User: What is the target, and where does the nanobody sit on it?

Target sequence: ALAVGEKLVETFTVTTADGTSSTITVTIDGTNDDPKLSGKTDGAVAEDGATTATGKLDVTDVDASDKHTWTVSNDGKGQYGIFTVDQSGNWKFELDNASDKVQALKDGEKVTDTITVTVDDGNGGTATKTITVTITGTND

Starting nanobody (VHH): QVQLQESGGGLVQAGGSLRLSCAASGSIADITFTTWYRQAPGKQREWVATMNAGGTAMYASSVEGRFTLSRDNAKNTVYLQMNSLKPEDTAVYYCNLWDELNDYWGQGTQVTVSS

Folding the sequences together gives this model.
């Protein structure tokens, strides 16, 4: 078993038909234990109802000393609103209700918006989750 | 626990500027999200801007480039700088702070932009 950062190196000499020798090196690296993400990955908003969705992702990491950094893809910009995440895994989606895309939704129409949240454990380990929010257009 | 008081609203001509303040009665260091909403007469409350604890700010498309959200933890105050105001910005503006456990809301401050 290899610890994180530990290497097993094997070297092989290969001789070609013309007598030339070459060296092949095989390196086997130990792995960092990647963190695991769980928690609320879905939400729902509506033009004429709740326009904010929130949730929390939880990180599990066997190395209790790891420091976790949370980021979102595309700077949090979705198609219909904005996702944010804090450094404890709390996330929020705010519907950009005045935008042309949201205002173009028909009564009862459902669309989705998504973002990828990444946690980095500072030791080369990462985990990701996709948050999906369903947006319902105006019902009249 | 935390009480919020908005100020800085008023009457301004189109093209003008206002700075809204949201003063908290206690520490805002543990606040996760800082958000401004607005509500015009007869319309649903709409999101204006949000800042996370790390200072990354995002804005509704209708205000992007004109409004700037900021926060001063030492003064327990959140600000919304509103430039290039339009009559469509007329609304009551509400400050919201969320600390993972609690929502805190102000009473709102009226902004009126005349044409």
């Amino acid at each position: 078993a290899l610890a994180v950062g530990e290497k097993l190196v094997e070297t092989f000499t290969v001789t070609t038909a013309d007598g030339t020798s070459s060296t092949i090196t095989v390196t086997i690296d130990g792995t960092n234990d990647d963190p695991k993400l769980s928690g609320k990955t879905d939400g729902a908003v509506a033009e004429d109802g709740a326009t904010t969705a929130t949730g929390k992702l939880d990180v599990t990491d066997v190395d209790a000393s790891d420091k976790h950094t949370w980021t979102v893809s595309n700077d949090g910009k979705g198609q219909y609103g904005i996702f944010t995440v804090d450094q404890s895994g709390n996330w929020k989606f705010e519907l950009d209700n005045a935008s042309d895309k949201v205002q173009a939704l028909k009564d009862g129409e459902k669309v989705t918006d998504t973002i990828t949240v990444t946690v980095d454990d500072g030791n080369g380990g990462t985990a990701t989750k996709t948050i999906t929010v369903t947006i319902t257009g105006t019902n009249d | 626990q935390v009480q919020l008081q908005e100020s800085g609203g008023g009457l301004v001509q189109a093209g003008g500027s206002l700075r809204l303040s949201c003063a908290a009665s206690g520490s805002i260091a543990d606040i996760t999200f800082t958000t401004w909403y607005r509500q015009a007469p007869g319309k649903q409350r709409e999101w204006v801007a949000t800042m996370n604890a790390g200072g990354t700010a995002m804005y509704a498309s209708s205000v992007e480039g004109r409004f700037t959200l900021s926060r001063d933890n030492a003064k327990n105050t959140v600000y919304l700088q509103m430039n290039s105001l339009k009559p469509e910005d007329t609304a009551v503006y509400y400050c919201n702070l969320w600390d993972e456990l609690n929502d805190y809301w102000g009473q709102g401050t009226q902004v009126t932009v005349s044409s």

Expert: The target is a VCBS domain-containing protein from Achromobacter, possibly a single domain of it. The site spans strands bearing K56, I82, T84, D86, N90, K92 and E94, and loops bearing E47, D75 and D96. Every structure and outcome here is a computed prediction, not a measurement. Numbering runs sequentially along each chain, not by an antibody scheme.

In the binder's CDR loops, T32 hydrogen-bonds to target D86, F33 lies against target T84, N90, W91 and K92, M58 meets target D75 and I82, and W98 and E100 touch target N90. Framework residues Y37, Q44, W47 and S61 complete the interface.

User: What do T32P and N52F do to the binder?

Expert: They are predicted to weaken binding. Proline lacks the hydroxyl of T32, which bonds to target D86, and phenylalanine adds bulk where N52 grazes target V85. The mutant cannot be placed reliably, so its contacts are unknown.

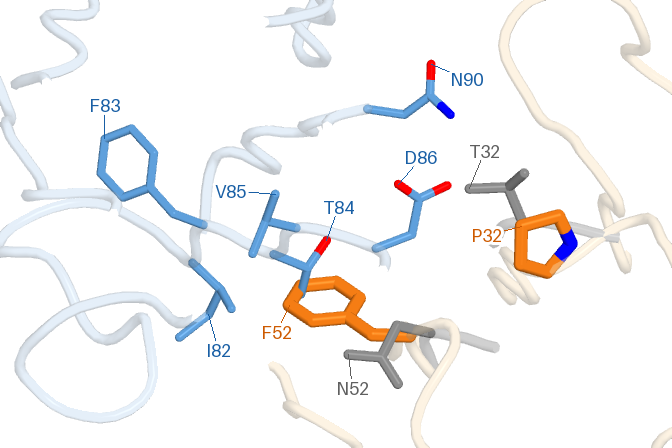
N52F and T32P overlaid on the earlier pose near target V85 and D86, with old side chains gray, new ones orange and target residues blue. The close-ups each come from a single predicted structure, whose polar contacts are dashed; the text counts only contacts that most of the models share.

User: What about T32D, T50I and W98R?

Expert: This mutant is expected to be a weaker binder. Its pose is uncertain, but repulsion is plausible: D32 would sit by acidic target D86, and R98 near basic target K92. The original T50 only brushes target T84 and E94.

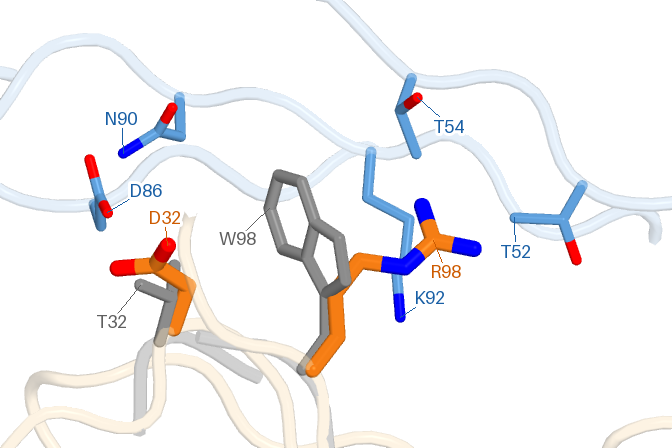
W98R and T32D on the earlier pose, near target D86, N90 and K92.

User: And T50A with W98F?

Expert: The pair is predicted to weaken binding greatly. Both side chains shrink, perhaps costing the contact of W98 with target N90, though no dependable pose shows this.

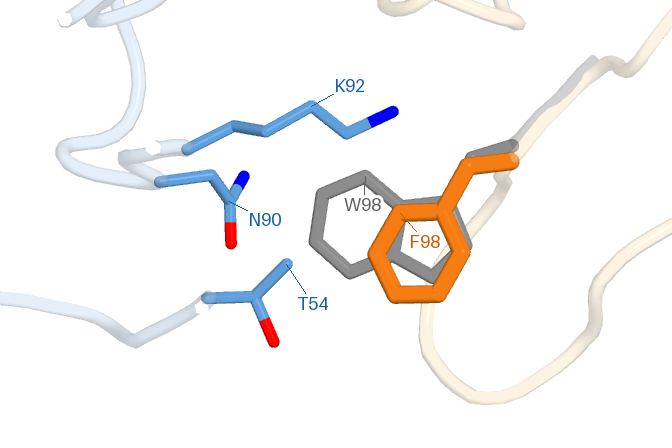
W98F on the earlier pose, near target T54, N90 and K92.

User: How do F33L, N96E and E100K fare?

Expert: A much weaker binder is expected. The edits remove the ring lying across the target strands, put an acid near target K92 and reverse a charge beside target N90. With the pose unresolved, their effects cannot be separated.

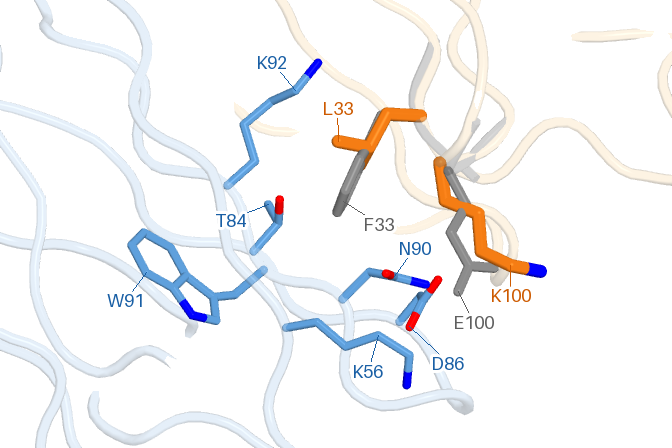
F33L and E100K on the earlier pose, near target K56, T84 and N90.

User: What if F33L comes with N96I?

Expert: This too is predicted to weaken binding sharply. Leucine may fit poorly where F33 lies, and isoleucine cannot offer the polar group that binder N96 holds near target K92. Both are inferences, as the placement is unreliable.

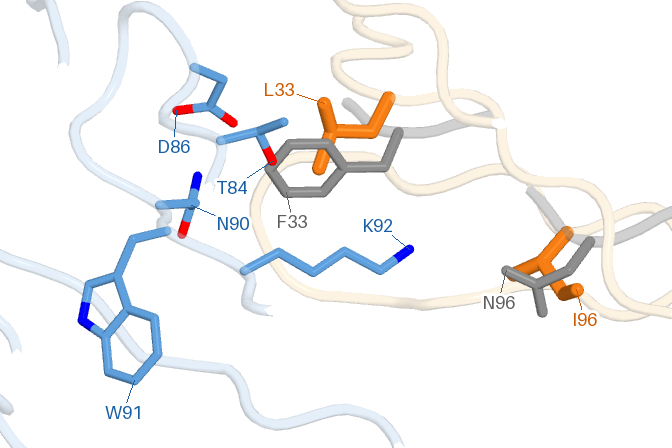
F33L and N96I near target T84, N90, W91 and K92.

User: And T32Q with F33Y?

Expert: The mutant is expected to be a far weaker binder. The ring survives, but its added hydroxyl, or the longer glutamine beside target D86, may not fit. No trustworthy pose settles which.

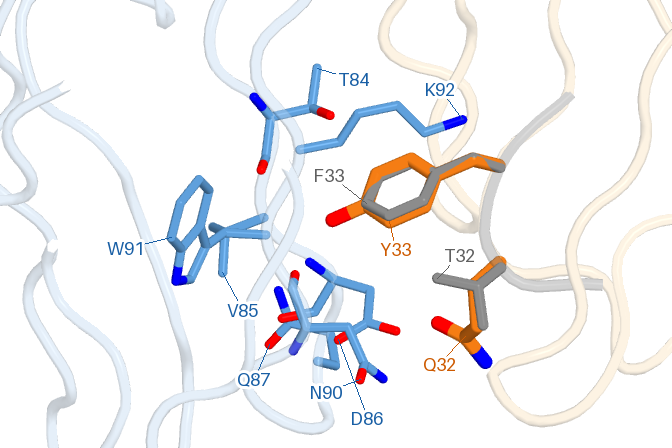
F33Y and T32Q on the earlier pose, near target T84, D86 and N90.

User: What happens with F33S and T50Y?

Expert: Binding is predicted to weaken greatly. Serine gives up the broad surface of F33, while tyrosine might crowd target T84 and E94. The new contacts remain undetermined.

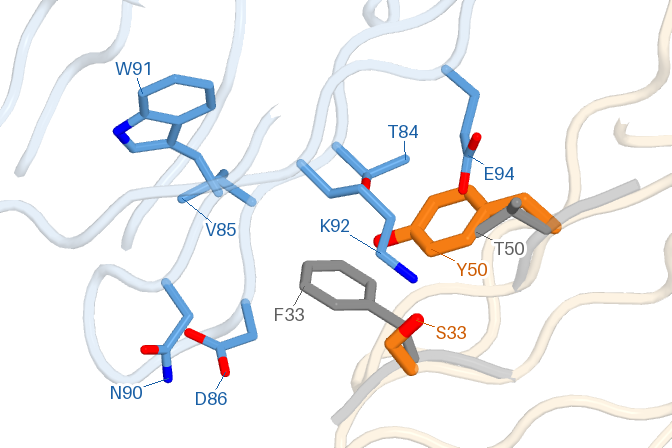
F33S and T50Y on the earlier pose, near target T84, K92 and E94.

User: How about T50Q, M58I and E100N?

Expert: They are expected to make a much weaker binder. A branched side chain replaces flexible methionine against target D75 and I82, binder position 50 grows, and position 100 loses its charge. Without a clear pose, any of these could matter.

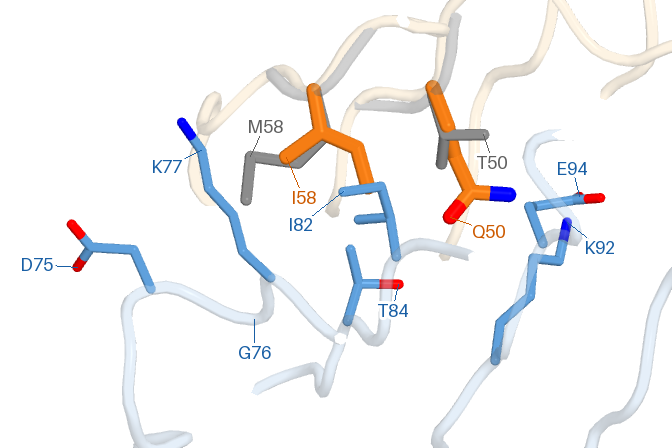
M58I and T50Q on the earlier pose, near target D75, I82 and T84.

User: What do N52D and M58R do?

Expert: They are predicted to strengthen binding, and this mutant replaces the start as the best design so far. R58 keeps the contact with target I82 and hydrogen-bonds to the backbone of target D75, while D52, like N52, only grazes target V85. Arginine's long stem and polar tip seem suited to this spot, though neither edit is tested alone. Elsewhere, binder T32 gains contact with target N90, and binder Q44 bonds to the backbone of target D48.

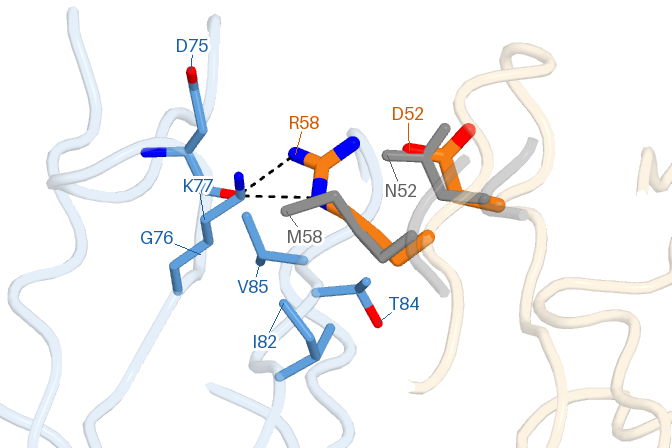
M58R and N52D near target D75, I82 and V85.

User: And adding T35E and E100L to that?

Expert: This is predicted to weaken binding severely. In the best design so far, T35 hydrogen-bonds to target K92, and E100 rests against target K56 and N90. Glutamate may be too long at 35, and leucine cannot complement the charge of K56, but the mutant's placement is uncertain.

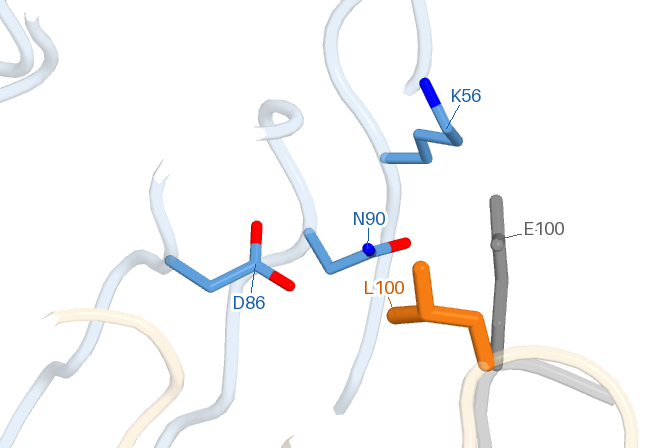
E100L on the earlier pose, near target K56, D86 and N90.

User: What about T32D, T50A and W98Y?

Expert: A far weaker binder is expected. Beforehand, T32 touches target N90, T50 skims target E94 and W98 meets target T54. No reliable pose follows, so repulsion from target D86 and lost packing are only possibilities.

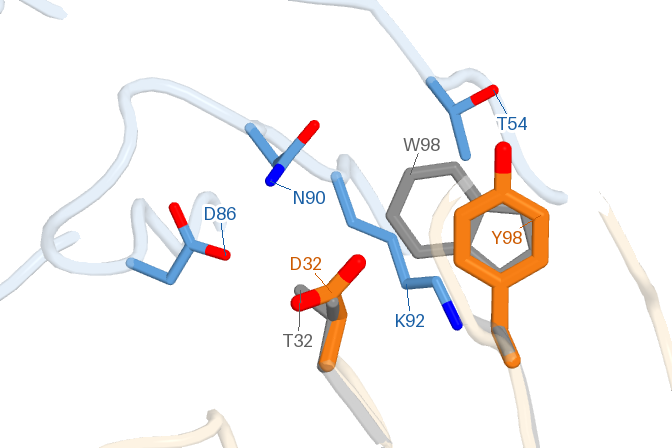
T32D and W98Y on the earlier pose, near target T54, D86 and N90.

User: How do A53S and N102G fare?

Expert: The mutant is expected to be a stronger binder, and both edits are kept. S53 lightly touches target D86, where alanine has no steady contact, and binder position 102 has none before or after. Binder R58 gains a salt bridge to target D75. The edited residues' own contacts do not explain the gain, which may be indirect.

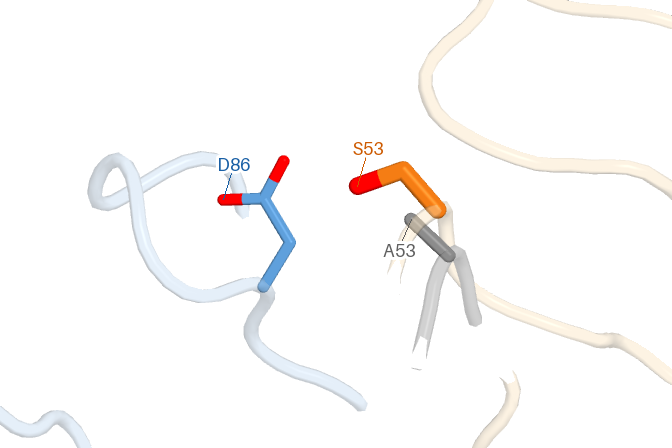
A53S beside target D86.

User: What happens with F33P, Y59G and E100D?

Expert: Together they are predicted to strengthen binding, and all three are carried forward. Where E100 simply rests against target K56 and N90, D100 forms a salt bridge with K56 and hydrogen-bonds to target S88 and N90, despite the like charge of target D86 nearby. The shorter acid may position its charge better. P33 trades the ring's broad contacts for target D86, and G59 loses a faint touch on target I82.

Elsewhere, binder N96 hydrogen-bonds to target K92, W98 settles against that lysine, and S61 reaches target S99. Binder T32 leaves target D86, and the hydrogen bonds from T35 to target K92 and from R58 to the target D75 backbone disappear. No single edit can take the credit.

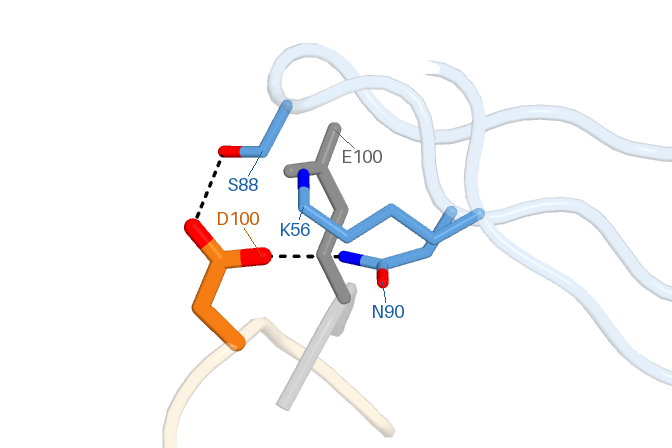
E100D near target K56, S88 and N90, with the old binder laid onto the new pose.

User: And P33R, T50R and D52F?

Expert: This mutant is expected to be a much weaker binder. P33 sits against target D86, T50 against target T84, and D52 just reaches T84. Large replacements may overfill that space, although the pose is unresolved.

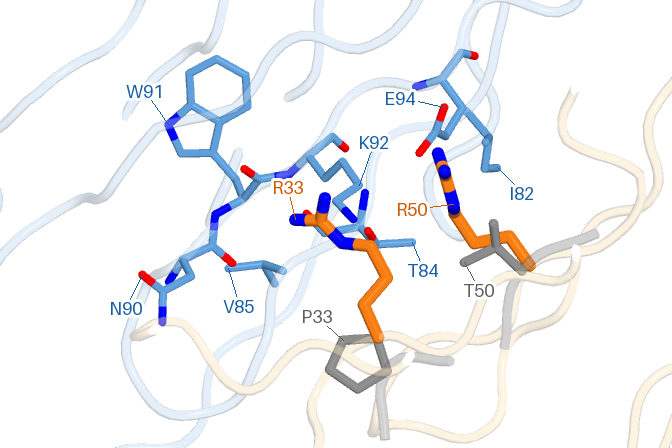
T50R and P33R on the earlier pose, near target T84, K92 and E94.

User: What about T56Y with D100T?

Expert: Binding is predicted to weaken greatly. T100 only grazes target K56 and N90, losing the salt bridge and hydrogen bonds of D100. Binder position 56 has no steady contact either way, so losing the aspartate is the likelier cause.

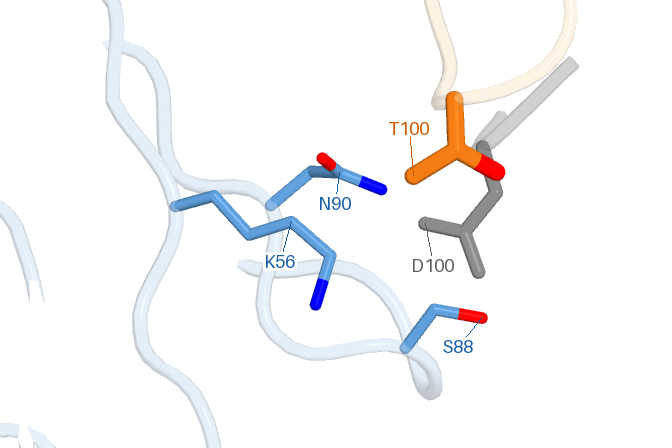
D100T near target K56, S88 and N90.

User: Which design is best overall?

Expert: The one carrying F33P, N52D, A53S, M58R, Y59G, E100D and N102G. It is expected to be a far stronger binder than the start, with moderate confidence in its modelled interface.

Final sequence: QVQLQESGGGLVQAGGSLRLSCAASGSIADITPTTWYRQAPGKQREWVATMDSGGTARGASSVEGRFTLSRDNAKNTVYLQMNSLKPEDTAVYYCNLWDDLGDYWGQGTQVTVSS

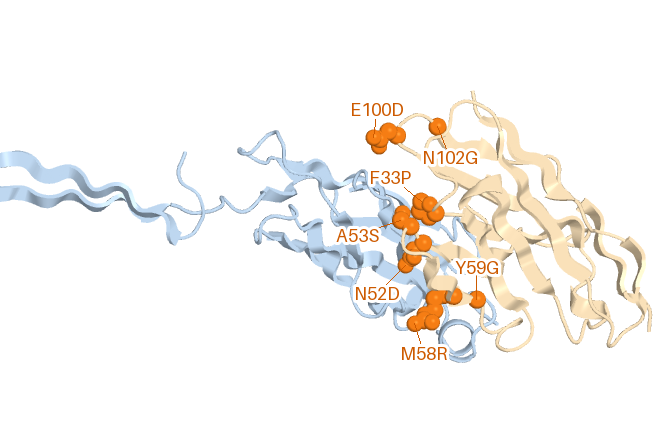
The whole final complex, with the target pale blue, the binder pale orange and side chains that differ from the start as orange spheres.

User: What does this target want from a binder?

Expert: The predictions favor matched charges: a short acid at binder position 100 for target K56, S88 and N90, and arginine at 58 to pair with target D75 while lying against I82. Between them, binder W98 covers target T84 and K92, and polar N96 bonds to K92. Compact P33, T50 and S53 meet target D86, T84 and Q87, respectively.

The framework contributes too, though no edit tests these contacts: aromatic Y37 and W47 lie around target E94, S61 bonds to target D96, and Q44 to the backbone of target G49.

The predictions disfavor mutants that drop the acid at binder position 100 or replace T32, T50 or W98. Position 33 need not be aromatic, yet leucine, tyrosine, serine and arginine there all appear in mutants predicted to bind much more weakly. Since every mutant combines edits, these preferences are inferences from combinations.